# Designing a minibinder for peptidyl-tRNA hydrolase

This site on a eukaryotic peptidyl-tRNA hydrolase mixes charged groups, greasy side chains and exposed backbone. A binder has to cover the nonpolar parts while repaying the polar ones for the water it displaces.

Target sequence: MNRLRAGILEECKLVLVVRTDLKMDKGKIAAQCSHATLACYKAMQKQNPSLLQHWERYGQTKVALKISTEEEMLALERRAKSAGLCARSILDAGRTQIAAGSRTVLGIGPGPVKLVDQITGHLKLL

Starting binder, 65 residues: SDEDDSEEVREFKRRIRRKIRRGTHLTPEMLNFRIKDVKKSDLSKKDKKNMVDFLRKVLKAVRAQ

Folding the sequences together gives this model.
């Protein structure tokens, strides 16, 4: 089993990658980021509960980043999964502001900061 | 004193200070988990002491709020 592990003192973070081209208002972004956080949390409870607990006990650090296309988001998701990170996309139901089925936020992690930075370190803060 | 700190202790303190500066929520419970983890680590006795002493100062400051 080659599950990701953090060193006993190693820092972890959850990254939330937001599609700014979708022009969501602040309230929608907050809701979609909350969905992504919960999706990653639930997935990690099953996949890697010890890494999840480590991140949570250390303060549940979250960082919001932005991108401008679905193509970039899909590439990030593939790279994150290939690196062994949990990655979850949020699909909008189409009840507000944007078209049904849009990928609004990608959650990556929680995971070791150094590994997460390899995937997302080139992105700008939201 | 901070002048005697190893690079590992300096980096550890820098990360915690950054969290404080950025307003990351650091509860007494979270700080106590970090203390426990430092004590369980394979760090030198000196590095453990310096990290625990630092964390206890942060803990005292958090409790005073």
């Amino acid at each position: 089993m080659n599950r990701l592990r953090a060193g006993i003192l190693e820092e972890c973070k959850l990254v939330l990658v937001v599609r700014t081209d979708l022009k969501m208002d602040k309230g929608k972004i907050a809701a979609q980021c909350s969905h992504a956080t919960l999706a990653c949390y639930k997935a990690m409870q099953k996949q890697n509960p010890s890494l999840l607990q480590h991140w949570e006990r250390y303060g549940q650090t979250k960082v919001a980043l932005k991108i401008s296309t679905e193509e970039e988001m899909l590439a990030l998701e593939r790279r994150a999964k290939s690196a062994g990170l949990c990655a979850r996309s949020i699909l909008d139901a189409g009840r507000t502001q944007i078209a049904a089925g849009s990928r609004t936020v990608l959650g990556i992690g929680p995971g070791p900061v150094k590994l997460v930075d390899q995937i997302t370190g080139h992105l700008k803060l939201l | 004193s901070d002048e005697d700190d190893s690079e590992e202790v300096r980096e550890f303190k820098r990360r915690i200070r950054r969290k404080i500066r950025r307003g990351t929520h650091l509860t007494p419970e979270m700080l106590n988990f970090r203390i426990k983890d430092v004590k369980k680590s394979d760090l030198s006795k000196k590095d453990k002491k310096n990290m625990v002493d630092f964390l206890r100062k942060v803990l005292k400051a958090v409790r005073a709020q």

All structures here are computed, and every verdict on binding is a prediction from the modelled interface, never a measurement. Each design makes one or two swaps in the reference, the best binder so far.

## The target's Glu11 and Tyr58 region

Should R15W/R34F be avoided?

Result: Yes, predicted binding drops. In the starting binder, Arg15 on helix 1 only grazes target Glu11, while Arg34 on helix 2 forms a salt bridge with it, packs against target Tyr58 and hydrogen-bonds to that residue's backbone. Phenylalanine can make neither polar link, a plausible cause. However, the design has no reliable pose, and the two swaps cannot be separated.

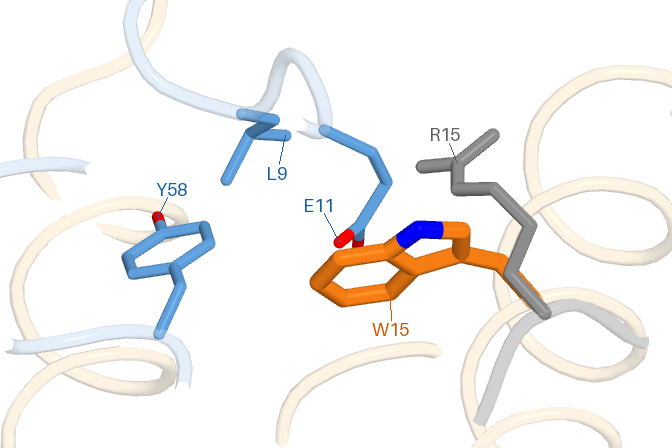
R15W, laid onto the reference pose near target Leu9, Glu11 and Tyr58, with the old side chain gray, the new one orange and target residues blue. Dashes in these pictures mark polar contacts in a single prediction; the text follows the consensus of the predictions, so the two can differ.

Suppose someone swaps in M30Q. Would that be an upgrade for binding?

Result: Yes, a predicted upgrade, and it becomes the reference. Binder Met30, on helix 2, rests on target Gly59. Gln30 keeps that contact and adds target Tyr58, while binder Lys40 gains packing on target Ile8. An amide may suit this stretch of exposed backbone better than methionine does.

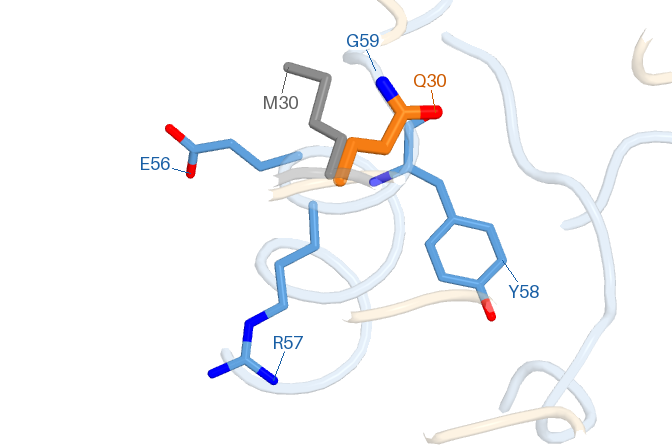
M30Q beside target Glu56, Arg57, Tyr58 and Gly59.

Relative to the reference, would K19H be expected to raise or lower binding?

Result: Raise it, most likely, so His19 is kept. Binder Lys19, on helix 1, has a salt bridge to target Glu11 and a hydrogen bond to target Thr61. Histidine instead packs against Glu11 and hydrogen-bonds to it. Binder Thr24 now meets target Gly59, and binder Gln30 trades its Tyr58 contact for a hydrogen bond to the target's Glu56 backbone. The compact ring may let its neighbours settle more favorably.

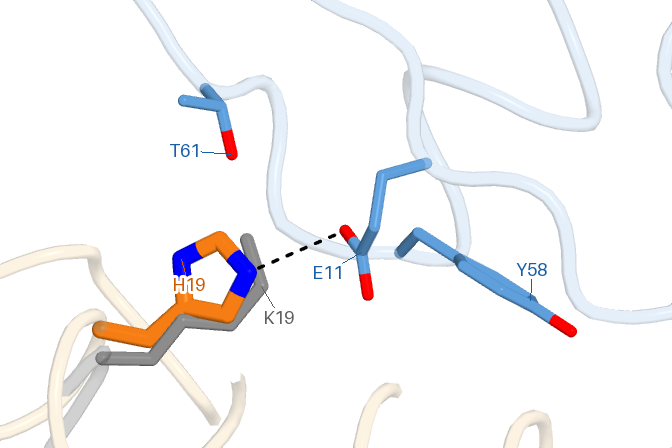
K19H with target Glu11, Tyr58 and Thr61.

## Along the binder's second helix

Is binding lower or higher after R34M/S41N?

Result: Much lower, by prediction, with no dependable pose. Methionine retains much of binder Arg34's length but loses the charge that pairs with target Glu11. Binder Ser41, in a loop, only brushes target Ile8 and Leu9, so the arginine is the likelier loss.

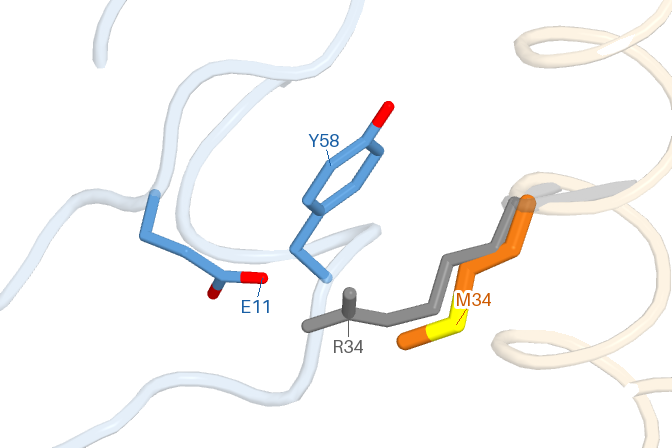
R34M, laid onto the reference pose near target Glu11 and Tyr58.

Does F33Y/R34L improve complementarity at the interface?

Result: No, predicted binding worsens sharply, and the pose is again uncertain. Binder Phe33 packs on target Arg57, and tyrosine adds a hydroxyl to that ring. Leucine removes binder Arg34's polar links to target Glu11 and Tyr58. Suspicion again falls on position 34, though the hydroxyl could contribute.

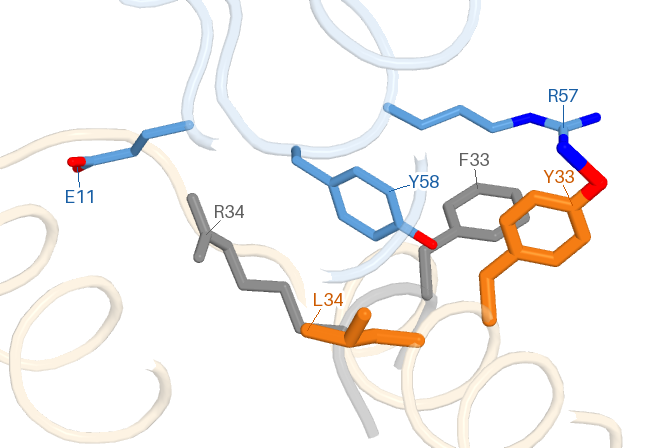
F33Y/R34L near target Glu11, Arg57 and Tyr58.

Does D37N/K40R leave the binder better or worse off than the reference?

Result: Worse, in the model. Binder Asp37 packs on target Ile8 and Tyr58 and hydrogen-bonds to Tyr58. Asn37 keeps that bond and adds one to the Ile8 backbone, but loses the Tyr58 packing. Binder Arg40 scarcely reaches Ile8, where Lys40 packed. New contacts elsewhere, with target Leu9 and Tyr58, evidently do not compensate, and either swap could be responsible.

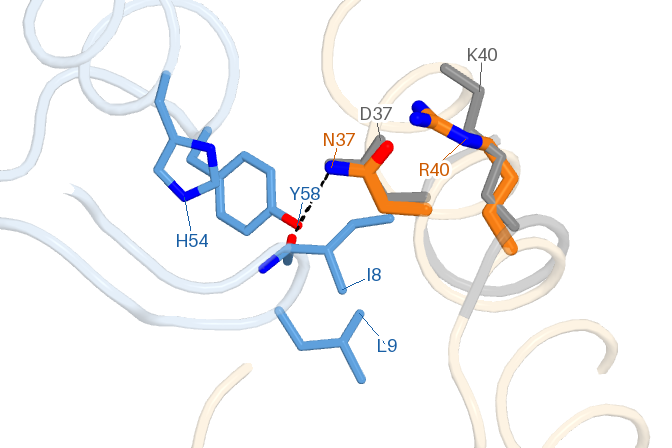
D37N/K40R with target Ile8, Leu9, His54 and Tyr58.

## The binder's first helix and loops

Should I16V be avoided?

Result: Yes, predicted binding falls steeply. Neither isoleucine nor valine at this helix 1 position makes lasting contact with the target, yet binder Gln30 loses its bond to the target's Glu56 backbone. Contacts explain little here; the missing methyl group may loosen the binder's own packing.

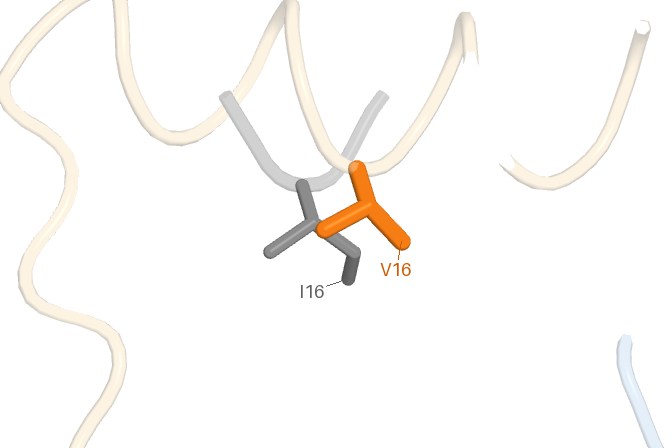
I16V, with no target residue close enough to be drawn.

Suppose L26G goes in. Would that be an upgrade?

Result: No, a large predicted downgrade. Binder Leu26, in the loop between the helices, only skims target Tyr58, and glycine makes no steady contact. Binder Ser41 gains target Leu9, but binder Thr24 leaves target Gly59, and binder Gln30 and Arg34 lose their bonds to the target backbone. A bulky side chain here probably braces the loop and its neighbours.

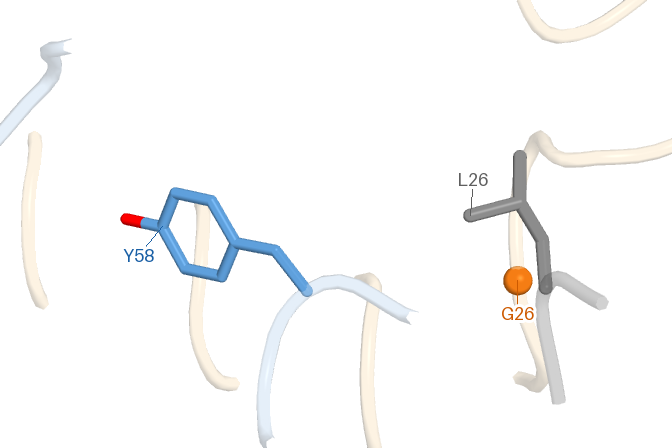
L26G near target Tyr58.

Would R18K/S41T be expected to raise or lower binding?

Result: Neither; it would likely leave binding about unchanged, so the reference stays. Binder position 18, on helix 1, has no persistent target contact as arginine or lysine. Binder Thr41 packs on target Ile8 and Leu9, which serine only brushes, but the pair brings no net benefit.

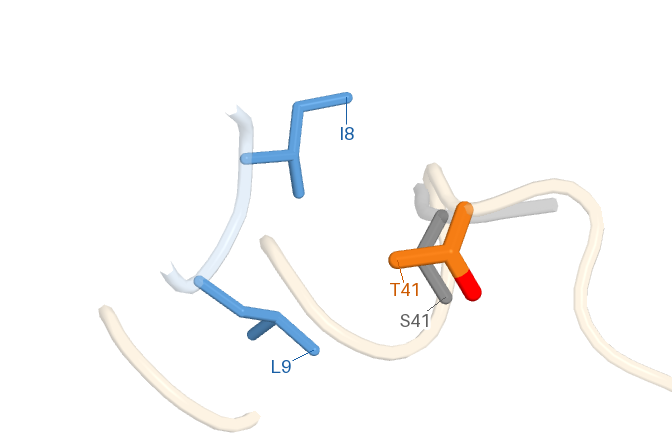
S41T beside target Ile8 and Leu9.

Is binding lower or higher after T24N/L26F?

Result: Higher, by prediction, and both swaps carry forward. Binder Thr24 lies on target Gly59, whereas Asn24 packs on target Thr61 and hydrogen-bonds to the Lys62 backbone. Binder Phe26 takes over Gly59, whose lack of a side chain leaves room for a ring. Binder His19 gives up its bond to target Glu11, bonding to Thr61 and packing on Gly59 instead. The two loop swaps may complement each other, but neither is tested alone.

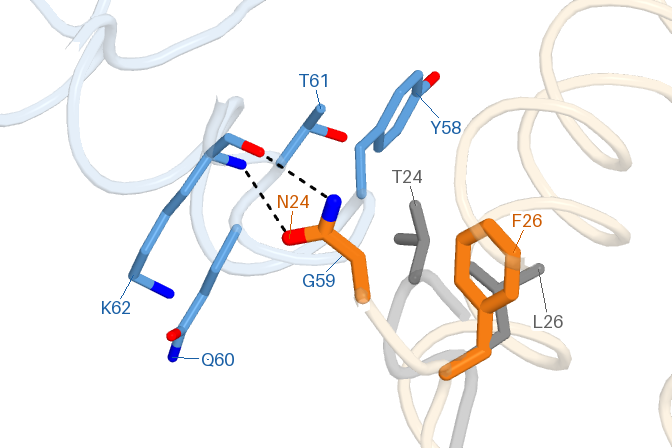
T24N/L26F along target Tyr58, Gly59, Gln60, Thr61 and Lys62.

## The middle of the interface

Does F33K/R34N improve complementarity?

Result: No, predicted binding is far worse, and no convincing pose emerges. Binder Phe33 now packs on target Arg57 and Tyr58, and lysine would replace its ring with a positive charge near that arginine. Binder Asn34 is polar but short and neutral, so it cannot reproduce the salt bridge to target Glu11. Both changes could hurt.

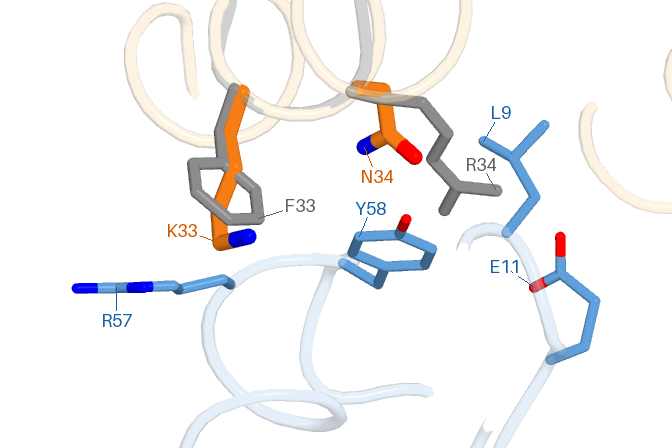
F33K/R34N, laid onto the reference pose near target Leu9, Glu11, Arg57 and Tyr58.

Does H19Y/D37V leave binding better or worse?

Result: Much worse, in the model. Binder Tyr19 loses histidine's Gly59 contact and Thr61 hydrogen bond on the target, instead bonding to Glu11 and packing on Glu11, Thr61 and Val63. Binder Val37 adds target Leu9 but cannot hydrogen-bond to Tyr58, and binder Val38 loses Leu9. Other contacts shift too. Extra packing seems a poor exchange for the original hydrogen bonds, though neither swap is isolated.

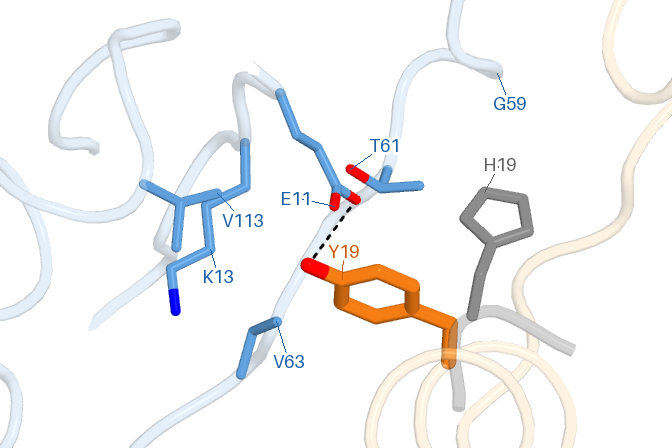
H19Y among target Glu11, Lys13, Gly59, Thr61, Val63 and Val113.

Should D37E be avoided?

Result: Yes, predicted binding drops. Binder Glu37 keeps aspartate's charge, its packing on target Ile8 and Tyr58, and its hydrogen bond to Tyr58. The contacts therefore do not explain the loss; the longer side chain may pay more to hold the same position.

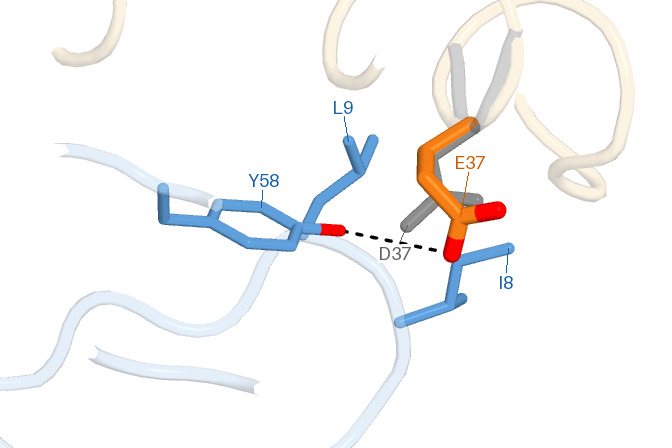
D37E with target Ile8, Leu9 and Tyr58.

## Around the target's Leu9, Val63 and Gly59

Suppose someone swaps in R22V/S41E. Is that an upgrade?

Result: No, a large predicted downgrade. Binder Arg22, on helix 1, grazes target Val63 and Leu125, and valine only grazes Lys62 and Val63. Binder Glu41 extends serine's Ile8 contact to target Leu9, while binder Val38 loses Leu9. A charge against these greasy residues may be costly, as may valine's weak preference for helices.

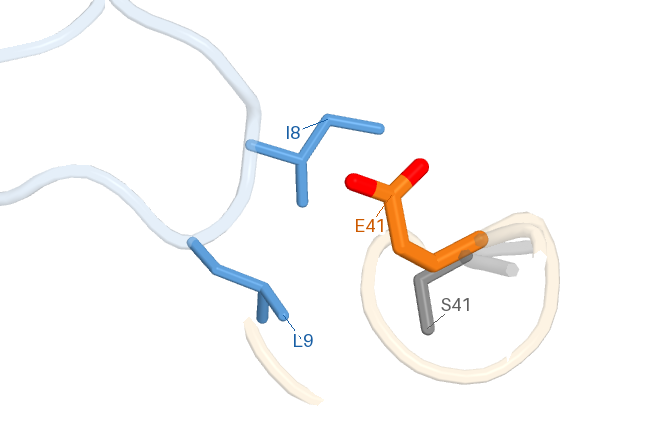
S41E beside target Ile8 and Leu9.

Would R15G/R22Y be expected to raise or lower binding?

Result: Raise it, most likely, making this the reference. Binder Gly15 gives up the packing that Arg15 now makes on target Glu11. Binder Tyr22 packs on target Val63 and Leu125, which arginine hardly reaches. A broad ring over this nonpolar patch is the likelier source of the gain, though the swaps come together.

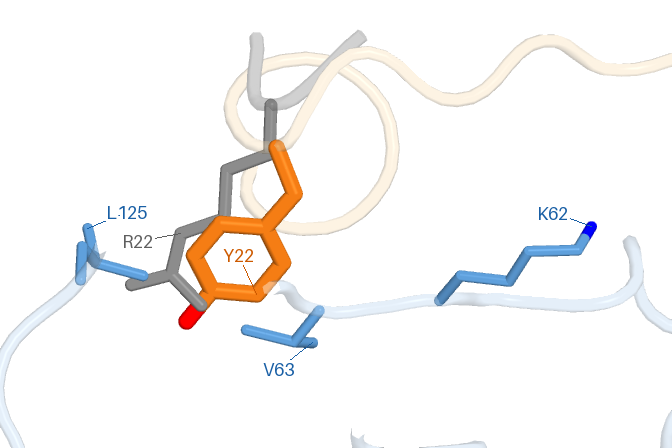
R22Y with target Lys62, Val63 and Leu125.

Is binding lower or higher after Q30R?

Result: Far lower, by prediction, with no trustworthy pose. Binder Gln30 hydrogen-bonds to the target's Glu56 backbone and packs on Arg57 and Gly59. Arginine may be too long for this spot, or be repelled by target Arg57.

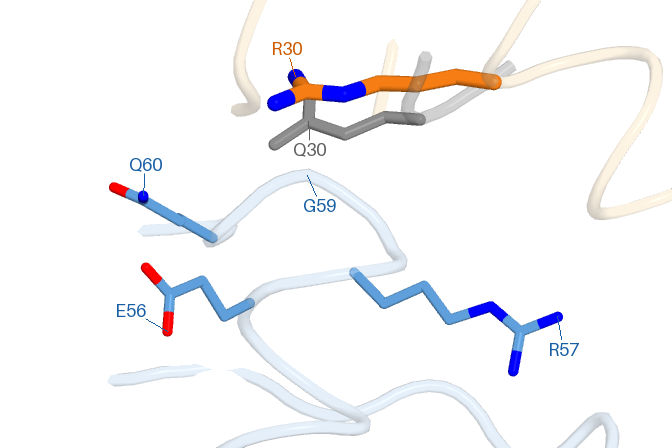
Q30R near target Glu56, Arg57, Gly59 and Gln60.

## What the target wants

The best design carries R15G/K19H/R22Y/T24N/L26F/M30Q. It has a confidently modelled interface and is predicted to bind far better than the start.

Final binder: SDEDDSEEVREFKRGIRRHIRYGNHFTPEQLNFRIKDVKKSDLSKKDKKNMVDFLRKVLKAVRAQ

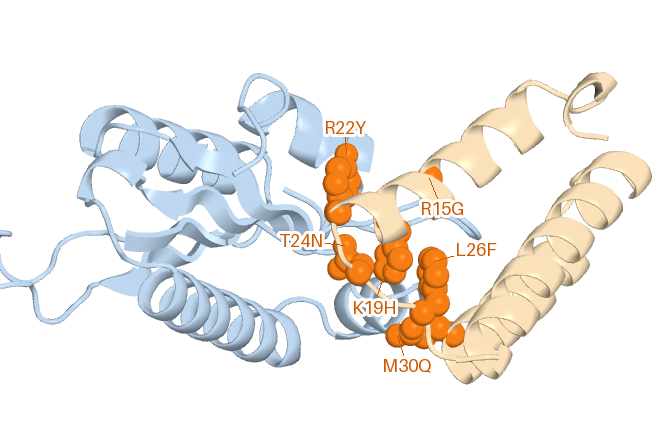
The final complex, with the target pale blue, the binder pale orange and side chains that differ from the start as orange spheres.

On the binder's second helix, the predictions favor Arg34 against target Glu11 and Tyr58; every design replacing it loses a reliable pose, although each carries a second swap. They also favor a neutral amide at binder position 30 for the Glu56 backbone, a ring at 33 over Arg57 and Tyr58, a short acid at 37 bonding to Tyr58, and nonpolar Val38 on Leu9.

On the first helix and adjoining loop, they favor binder His19 and Asn24 as hydrogen-bond partners for target Thr61 and the Lys62 backbone. Aromatic rings suit binder position 26, over Gly59, and position 22, over Val63 and Leu125.

They argue against arginine at binder position 30, a longer acid at 37 and, less certainly, an acid at 41. They also disfavor trimming Ile16 or putting glycine at 26, since residues with little target contact may hold the binding surface in shape.